The target is a plasmid stabilization protein from Phyllobacteriaceae.

Target sequence: MKIRLTKAAIRDLREAQTHIAADSEEAARQLVLRLDRAITLPGEKPTIGRPTSEKAIREWSVPGLPFLIPYRIADDAVEIIRLFHTSRMRPPHWL

Starting minibinder sequence: SALRRLMDRAFDLLESANDDEDYEESYRRYRREFRRLRRRLRRQRLSRRERRRFERYFLIMQLLFNLLEFAIEDRRRRRRRRR

Predicted starting complex, target first:
């Protein structure tokens, strides 16, 4: 399925780039590759995230990174709702 | 810096992807500017600090290009369905 990002998710990604501060090129490369995979993976495997209390919204916990990706399945696309840093207090609702 | 401004423009393009009727043209223009800047910076002698920032921005820019390509394909699919 195709991937679509909300404006909030794009702003989250912009904020995350200020926190990608690896001193080694290899660590920075691995971080970028894992973020790219994490954002695109729900389009390949729409059921990879676990269900939430908000109907149609699933959550994908990014292995090895402090990010949680809530997303929902629209008719022909997967909408990435947030790239949420887990150090923040989780909101009661994504939408 | 020129690289930071180019990165900010990529994020702006992503944020406008569903609303901008000229998104594909804007993306092509952005790609051309990125390639020109990349060639220019390859020819320059950069400080160690500038080189480290450059490398980090390039890694992030690669991610943004993947996302911009997804947005282009999604818009093309929607236009095909309207026909």

All structures and binding changes here were predicted by computer, and none was measured in the lab.

## Variant 1: p.Asp8Glu + p.Leu64Ile

If I had to sum up the prediction for p.Asp8Glu + p.Leu64Ile in a word, it'd be neutral. On binder helix 1, Asp8's backbone hydrogen bond with target Arg14 gave way to a Glu8 salt bridge. On helix 3, Leu64 had only grazed target Leu13, and Ile64 made no consistent contact. Other contacts came and went, and the starting design remained the running best.

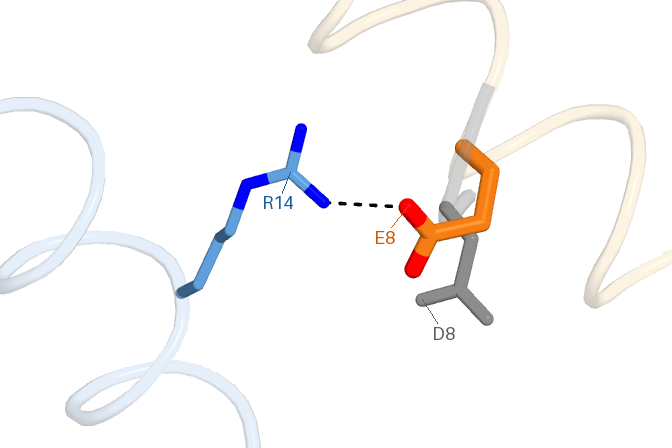
Binder p.Asp8Glu beside target Arg14, with the old side chain in gray, the new one in orange and target residues in blue. The close-ups each come from a single predicted structure, whose polar contacts are dashed; only those that persist from model to model count as bonds in the text.

## Variant 2: p.Leu14His

With p.Leu14His, predicted binding went down. Binder Leu14, on helix 1, had rested against target Ile10, and the variant could not be placed reliably on the target. A polar imidazole was probably a poor partner for that aliphatic side chain.

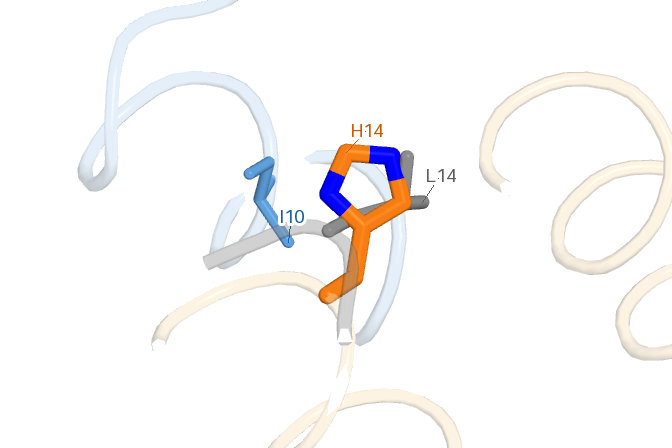
Binder p.Leu14His beside target Ile10.

## Variant 3: p.Leu63Glu

The computed outcome for p.Leu63Glu, compared with the running best, was a loss. Binder Leu63, on helix 3, had lain against target Leu13 and Asp36. No trustworthy complex emerged, plausibly because glutamate gave up hydrophobic contact while bringing a negative charge toward that aspartate.

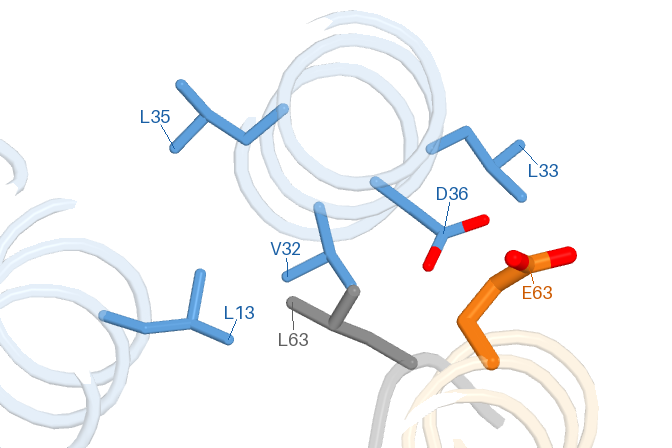
Binder p.Leu63Glu with target Leu13, Val32, Leu33, Leu35 and Asp36.

## Variant 4: p.Leu64Phe + p.Leu67Ile

Binding under p.Leu64Phe + p.Leu67Ile was predicted to be impaired, and the binder's position became uncertain. On helix 3, Leu64 had skimmed target Leu13, while Leu67 had met target strand residue Leu5. Both replacements were hydrophobic, so shape may have been the trouble, though neither was tested alone.

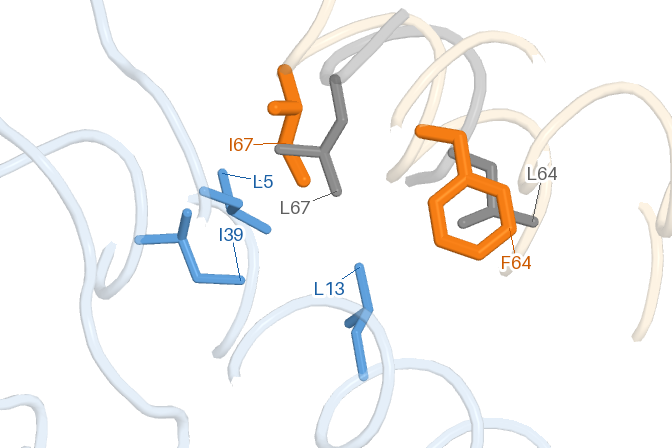
Binder p.Leu64Phe and p.Leu67Ile with target Leu5, Leu13 and Ile39.

## Variant 5: p.Leu59Ser + p.Leu67Ala + p.Arg81His

In a word, the prediction for p.Leu59Ser + p.Leu67Ala + p.Arg81His was worse. Along binder helix 3, Leu59 had touched target Arg29 and Val32, Leu67 had touched target Leu5, and Arg81 had paired with target Asp76. Shrinking both leucines while giving up a dependable positive charge likely removed too much, and no convincing arrangement was found.

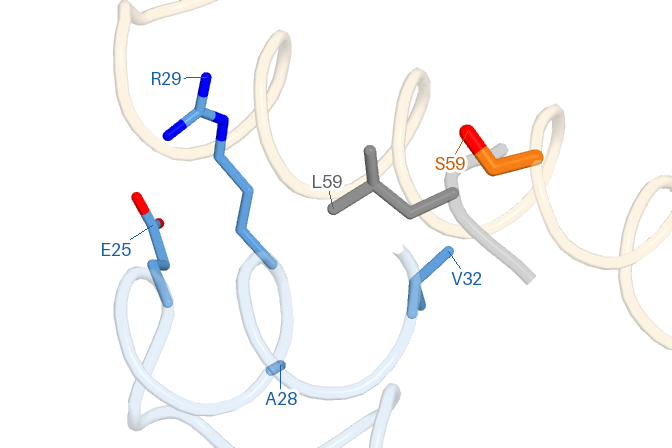
Binder p.Leu59Ser with target Glu25, Ala28, Arg29 and Val32.

## Variant 6: p.Ile60Leu

What happened to modelled binding with p.Ile60Leu was that it stayed roughly put. Either isomer at this helix 3 position leaned on target Gln17 and Ile20, suggesting that the site tolerated a shift in branching. The running best kept isoleucine.

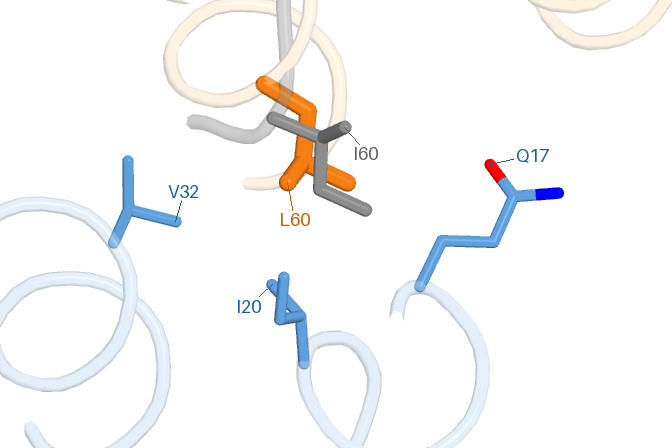
Binder p.Ile60Leu with target Gln17, Ile20 and Val32.

## Variant 7: p.Asp12Tyr + p.Arg56Thr + p.Asp74Glu

Against the running best, p.Asp12Tyr + p.Arg56Thr + p.Asp74Glu came out as a predicted loss. Binder Asp12 (helix 1) and Asp74 (helix 3) had formed salt bridges with target Arg14 and Arg4, respectively. Binder Arg56 (helix 3) had only brushed target Ile20, Ala21 and Asp23. Disturbing the bridges was a plausible cause, but the variant's placement was too uncertain to tell.

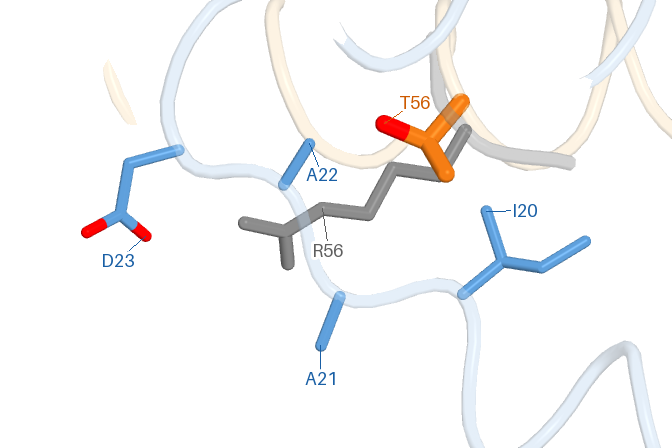
Binder p.Arg56Thr, overlaid on the earlier design's pose, with target Ile20, Ala21, Ala22 and Asp23.

## Variant 8: p.Asp12Tyr

Predicted binding under p.Asp12Tyr alone was impaired, again without a reliable complex. This mutation was therefore enough to cause harm without its previous companions. Neutral tyrosine could not reproduce binder Asp12's salt bridge, which suggested that target Arg14 favored an acid here.

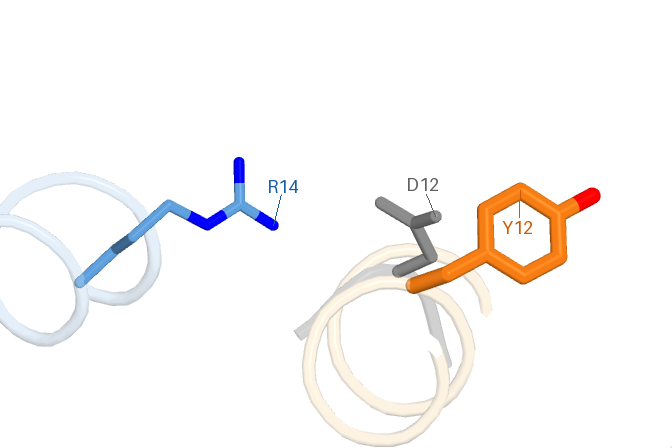
Binder p.Asp12Tyr beside target Arg14.

## Variant 9: p.Phe11Arg + p.Glu15Asn + p.Glu73Lys

My one-word summary of the prediction for p.Phe11Arg + p.Glu15Asn + p.Glu73Lys would be worse. Binder Phe11, on helix 1, had covered target Leu13, Arg14 and Gln17. Binder Glu15, a turn along, had touched target Ile10 and paired with Arg14, while binder Glu73 on helix 3 had paired with target Lys2. The variant found no clear position, perhaps because it lost a ring and turned more positive opposite basic residues.

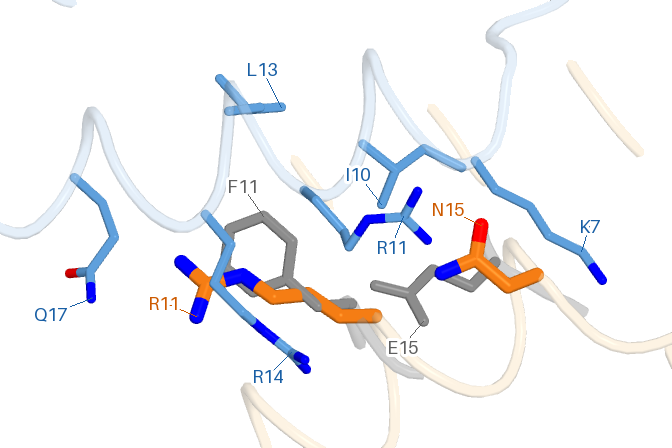
Binder p.Phe11Arg and p.Glu15Asn, overlaid on the earlier design's pose, with target Lys7, Ile10, Arg11, Leu13, Arg14 and Gln17.

## Variant 10: p.Phe11Trp

With p.Phe11Trp, predicted binding went up a long way. Binder Trp11 kept phenylalanine's contacts with target Leu13, Arg14 and Gln17 and also reached Ile10. The larger indole probably covered this stretch of target helix more fully. The gain came despite lost contacts elsewhere, including binder Asp19's salt bridge with target Lys7 and binder Leu67's contact with target Leu5. This became the running best.

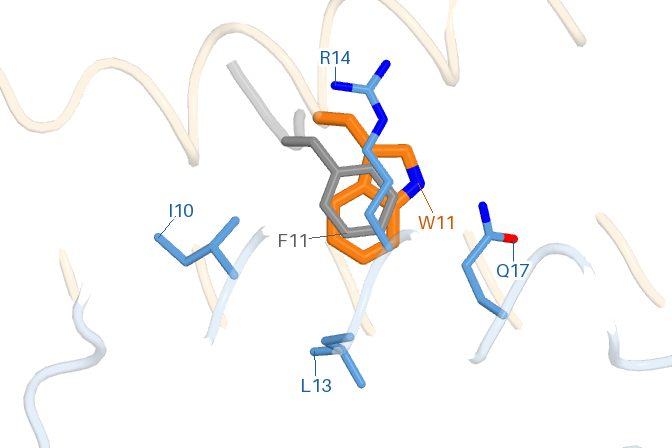
Binder p.Phe11Trp with target Ile10, Leu13, Arg14 and Gln17.

## Variant 11: p.Leu59Trp

The computed outcome for p.Leu59Trp, relative to the new running best, was a large loss. Binder residue 59 lay against target Arg29 before and after, so the extra bulk found no new partner. Salt bridges to target Lys7 and Lys2 actually appeared elsewhere, and the contacts did not explain the drop.

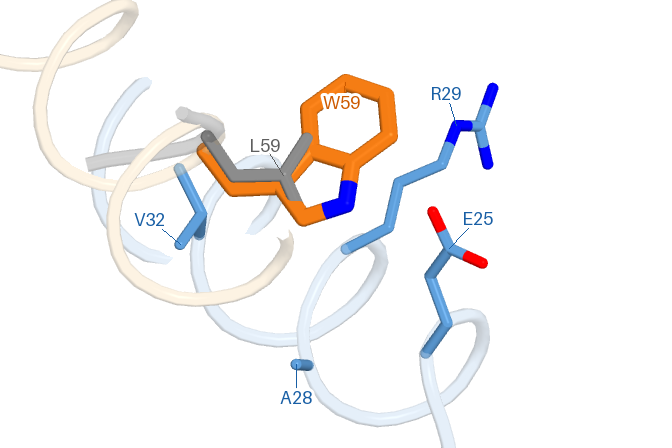
Binder p.Leu59Trp with target Glu25, Ala28, Arg29 and Val32.

## Variant 12: p.Arg77Gln

Binding to the target under p.Arg77Gln was predicted to be impaired. Binder Arg77, late in helix 3, had lain against target Lys2 despite both being positive. Gln77 kept the contact and added a hydrogen bond, and binder Arg56 gained one to the backbone of target Asp23. That looked favorable on paper, leaving the result unexplained.

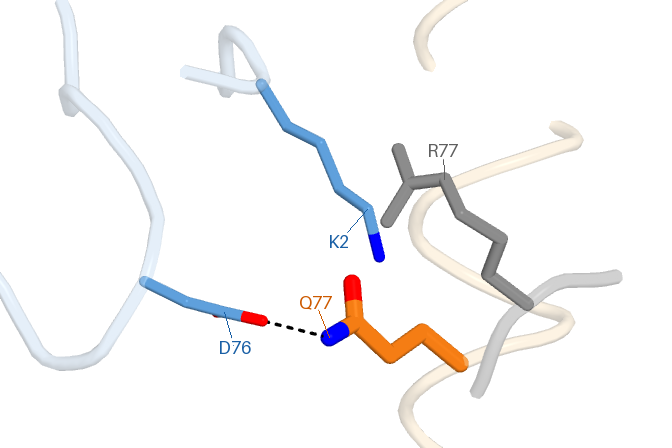
Binder p.Arg77Gln with target Lys2 and Asp76.

## Variant 13: p.Asp12Arg + p.Glu15Ala + p.Ile60Val

If I had to sum up the prediction for p.Asp12Arg + p.Glu15Ala + p.Ile60Val, it'd be much worse. Binder Asp12 and Glu15 had both paired with target Arg14, with Glu15 also touching Ile10, and binder Ile60 had met target Gln17. No dependable complex was found. Replacing those acids with arginine and alanine may have turned attraction into repulsion, though the smaller valine could also have contributed.

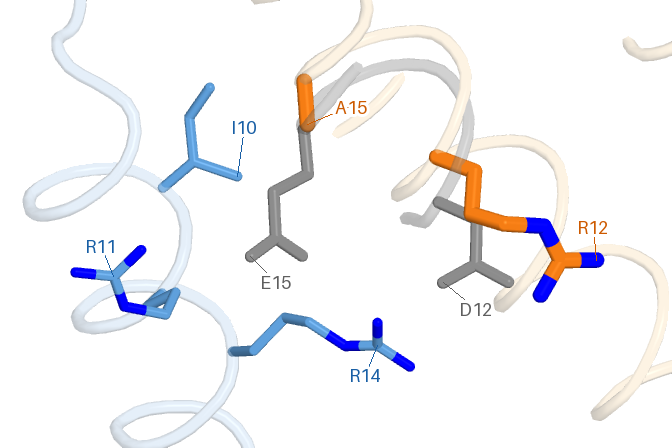
Binder p.Asp12Arg and p.Glu15Ala with target Ile10, Arg11 and Arg14.

## Variant 14: p.Glu15Lys

What happened to modelled binding with p.Glu15Lys was that it fell sharply, leaving the binder's placement in doubt. Binder Glu15 had touched target Ile10 and formed a salt bridge with Arg14. Lysine both removed the acid and presented a positive charge to a basic patch, and this variant could not separate those effects.

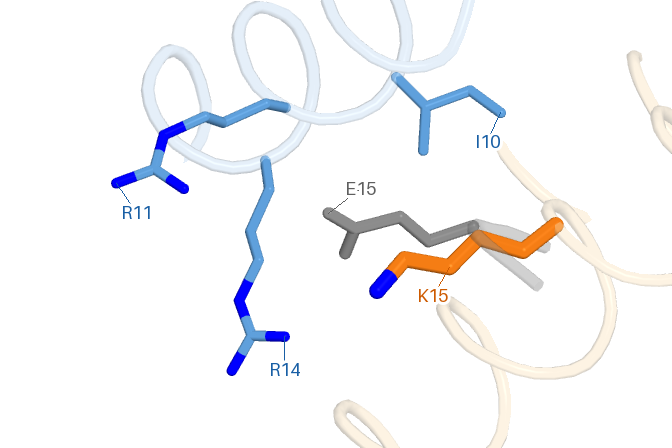
Binder p.Glu15Lys with target Ile10, Arg11 and Arg14.

## Variant 15: p.Asp8Ser + p.Trp11Asn + p.Arg78Asn

Compared with the running best, p.Asp8Ser + p.Trp11Asn + p.Arg78Asn was a heavy predicted loss, with no credible complex. Binder Asp8 had been paired with target Arg14, and binder Trp11 had spanned target Ile10 to Gln17. Binder Arg78, on helix 3, had lacked a regular partner. I'd suspect the missing indole most, although the missing acid may also have mattered.

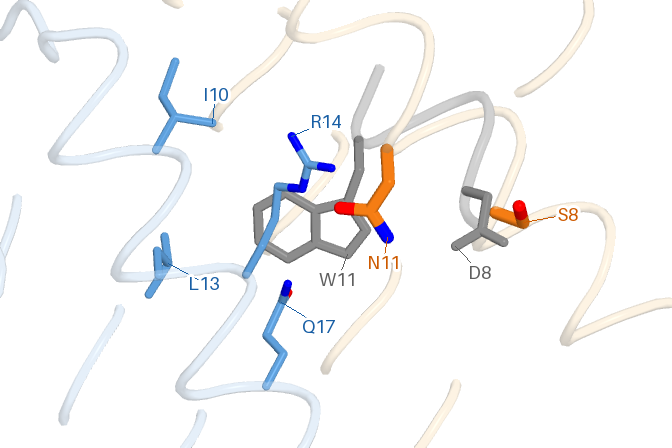
Binder p.Trp11Asn and p.Asp8Ser with target Ile10, Leu13, Arg14 and Gln17.

## Variant 16: p.Met7Thr + p.Trp11Gln + p.Asp74Glu

Predicted binding under p.Met7Thr + p.Trp11Gln + p.Asp74Glu was impaired. Binder residue 7, on helix 1, only grazed target Gln17 either way. Binder Gln11 still touched target Arg14 and hydrogen-bonded to Gln17 and the Ile10 backbone, but lost the ring's packing against Ile10 and Leu13. Binder Glu74 touched target Arg4 without aspartate's salt bridge. The new hydrogen bonds apparently could not offset these combined losses.

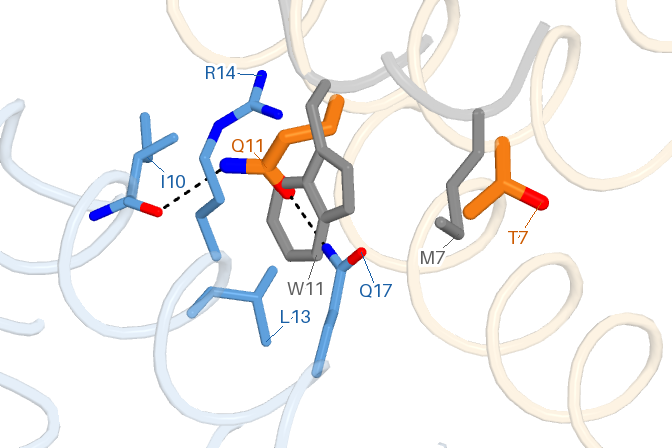
Binder p.Trp11Gln and p.Met7Thr with target Ile10, Leu13, Arg14 and Gln17.

## Variant 17: p.Leu14Pro + p.Phe70Asn

Put briefly, the prediction for p.Leu14Pro + p.Phe70Asn was far worse. Binder Leu14 had met target Ile10, and binder Phe70, on helix 3, had met target Thr40. The variant could not be positioned with any certainty. Proline may have distorted helix 1 while asparagine removed a hydrophobic surface, and either could have hurt.

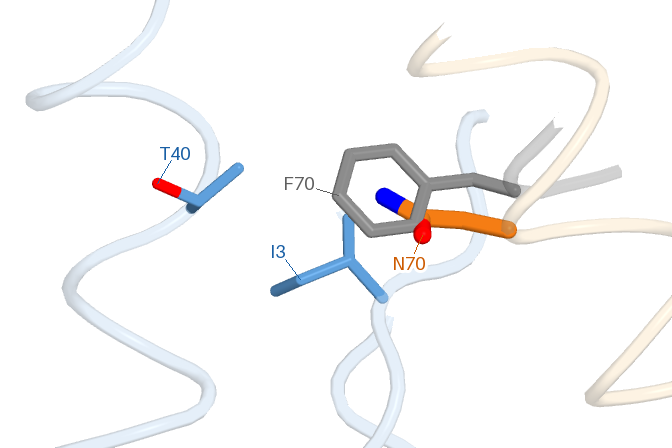
Binder p.Phe70Asn with target Ile3 and Thr40.

## Variant 18: p.Glu55Arg + p.Arg56Phe

With p.Glu55Arg + p.Arg56Phe, predicted binding went up. On helix 3, binder Glu55 had sat near the equally negative target Glu25, whereas Arg55 formed a salt bridge with it. Binder Phe56 kept arginine's contact with target Ala28 and added Ile20. Elsewhere, binder Trp11 gained a hydrogen bond to target Gln17. Better charge matching and added hydrophobic contact were both plausible contributors, and the pair joined Trp11 in the running best.

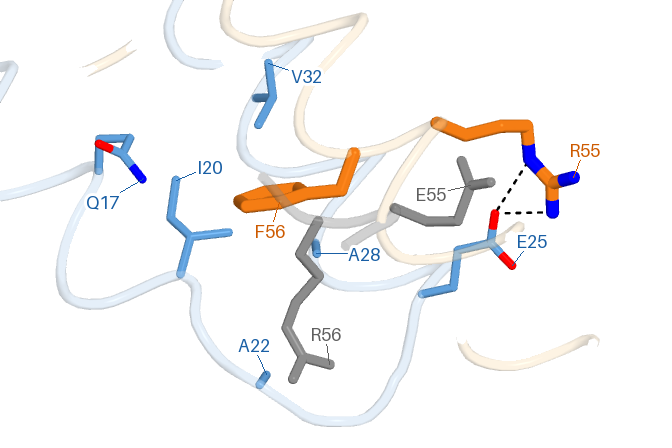
Binder p.Glu55Arg and p.Arg56Phe with target Gln17, Ile20, Ala22, Glu25, Ala28 and Val32.

## Variant 19: p.Glu15Leu + p.Leu63Phe + p.Phe70Ile

The computed outcome for p.Glu15Leu + p.Leu63Phe + p.Phe70Ile, against the running best, was a gain. Binder Leu15 gave up the salt bridge to target Arg14 but kept Ile10, nestled against Lys7 and Arg11, and made a backbone hydrogen bond with Lys7. Binder Phe63 extended leucine's contact with target Asp36 to Val32 and Ile39. Binder residue 70 touched target Ile3 before and after, while binder Trp11 lost hold of target Gln17.

Broader hydrophobic contact probably helped, though no mutation was isolated. An acid at binder position 15 was evidently dispensable in this setting, hinting that the earlier lysine's positive charge had been a problem. The whole set was carried forward.

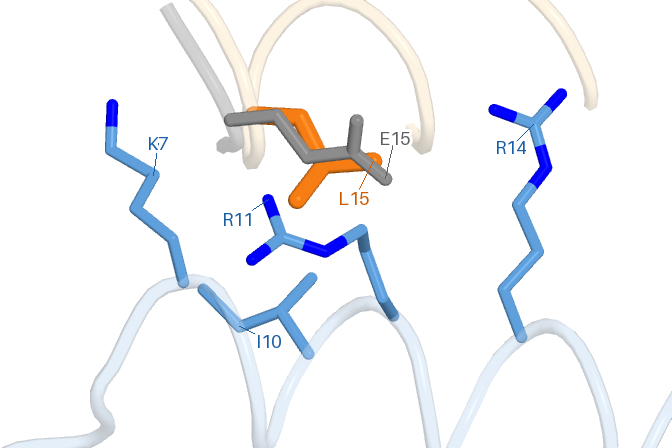
Binder p.Glu15Leu with target Lys7, Ile10, Arg11 and Arg14.

## What the predictions favored

The best design overall carried p.Phe11Trp + p.Glu15Leu + p.Glu55Arg + p.Arg56Phe + p.Leu63Phe + p.Phe70Ile. It was predicted to bind far better than the start, with a confidently modelled interface.

Final sequence: SALRRLMDRAWDLLLSANDDEDYEESYRRYRREFRRLRRRLRRQRLSRRERRRFRFYFLIMQFLFNLLEIAIEDRRRRRRRRR

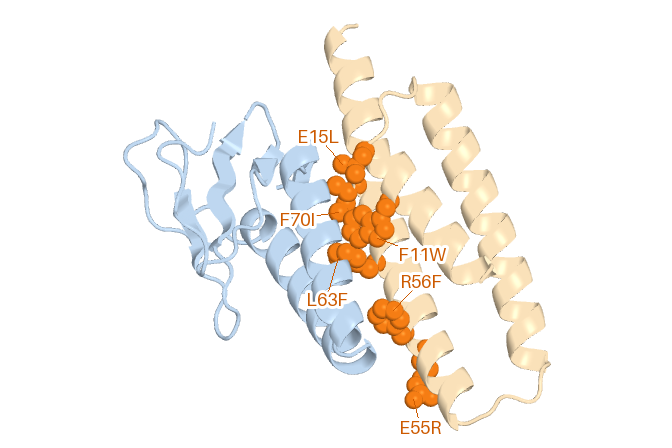
The whole final complex, with the target in pale blue, the binder in pale orange and side chains that differ from the start as orange spheres.

On binder helix 1, the predictions favored a large aromatic at 11, covering target Ile10, Leu13 and Arg14. Tryptophan there was the only gain traced to a single mutation. Leucines at binder positions 14 and 15 added contact with target Ile10, while Asp8 and Asp12 paired with target Arg14.

On helix 3, they favored a hydrophobic stripe: binder Phe56, Leu59, Ile60 and Phe63 along the target helix from Glu25 to Ile39, then Leu67 and Ile70 against target Leu5 and Ile3. Complementary charges flanked it. Binder Asp74 paired with target Arg4, and binder arginine met target Glu25, although in the final model that bridge came from Arg53 rather than Arg55.

The predictions argued against positive charge facing target Arg14, losing the binder's acid at 12 or ring at 11, and polar replacements at binder positions 14 and 63. Tryptophan at 59 and glutamine at 77 also fared worse, so neither extra bulk nor an extra hydrogen bond was enough in itself to improve predicted binding.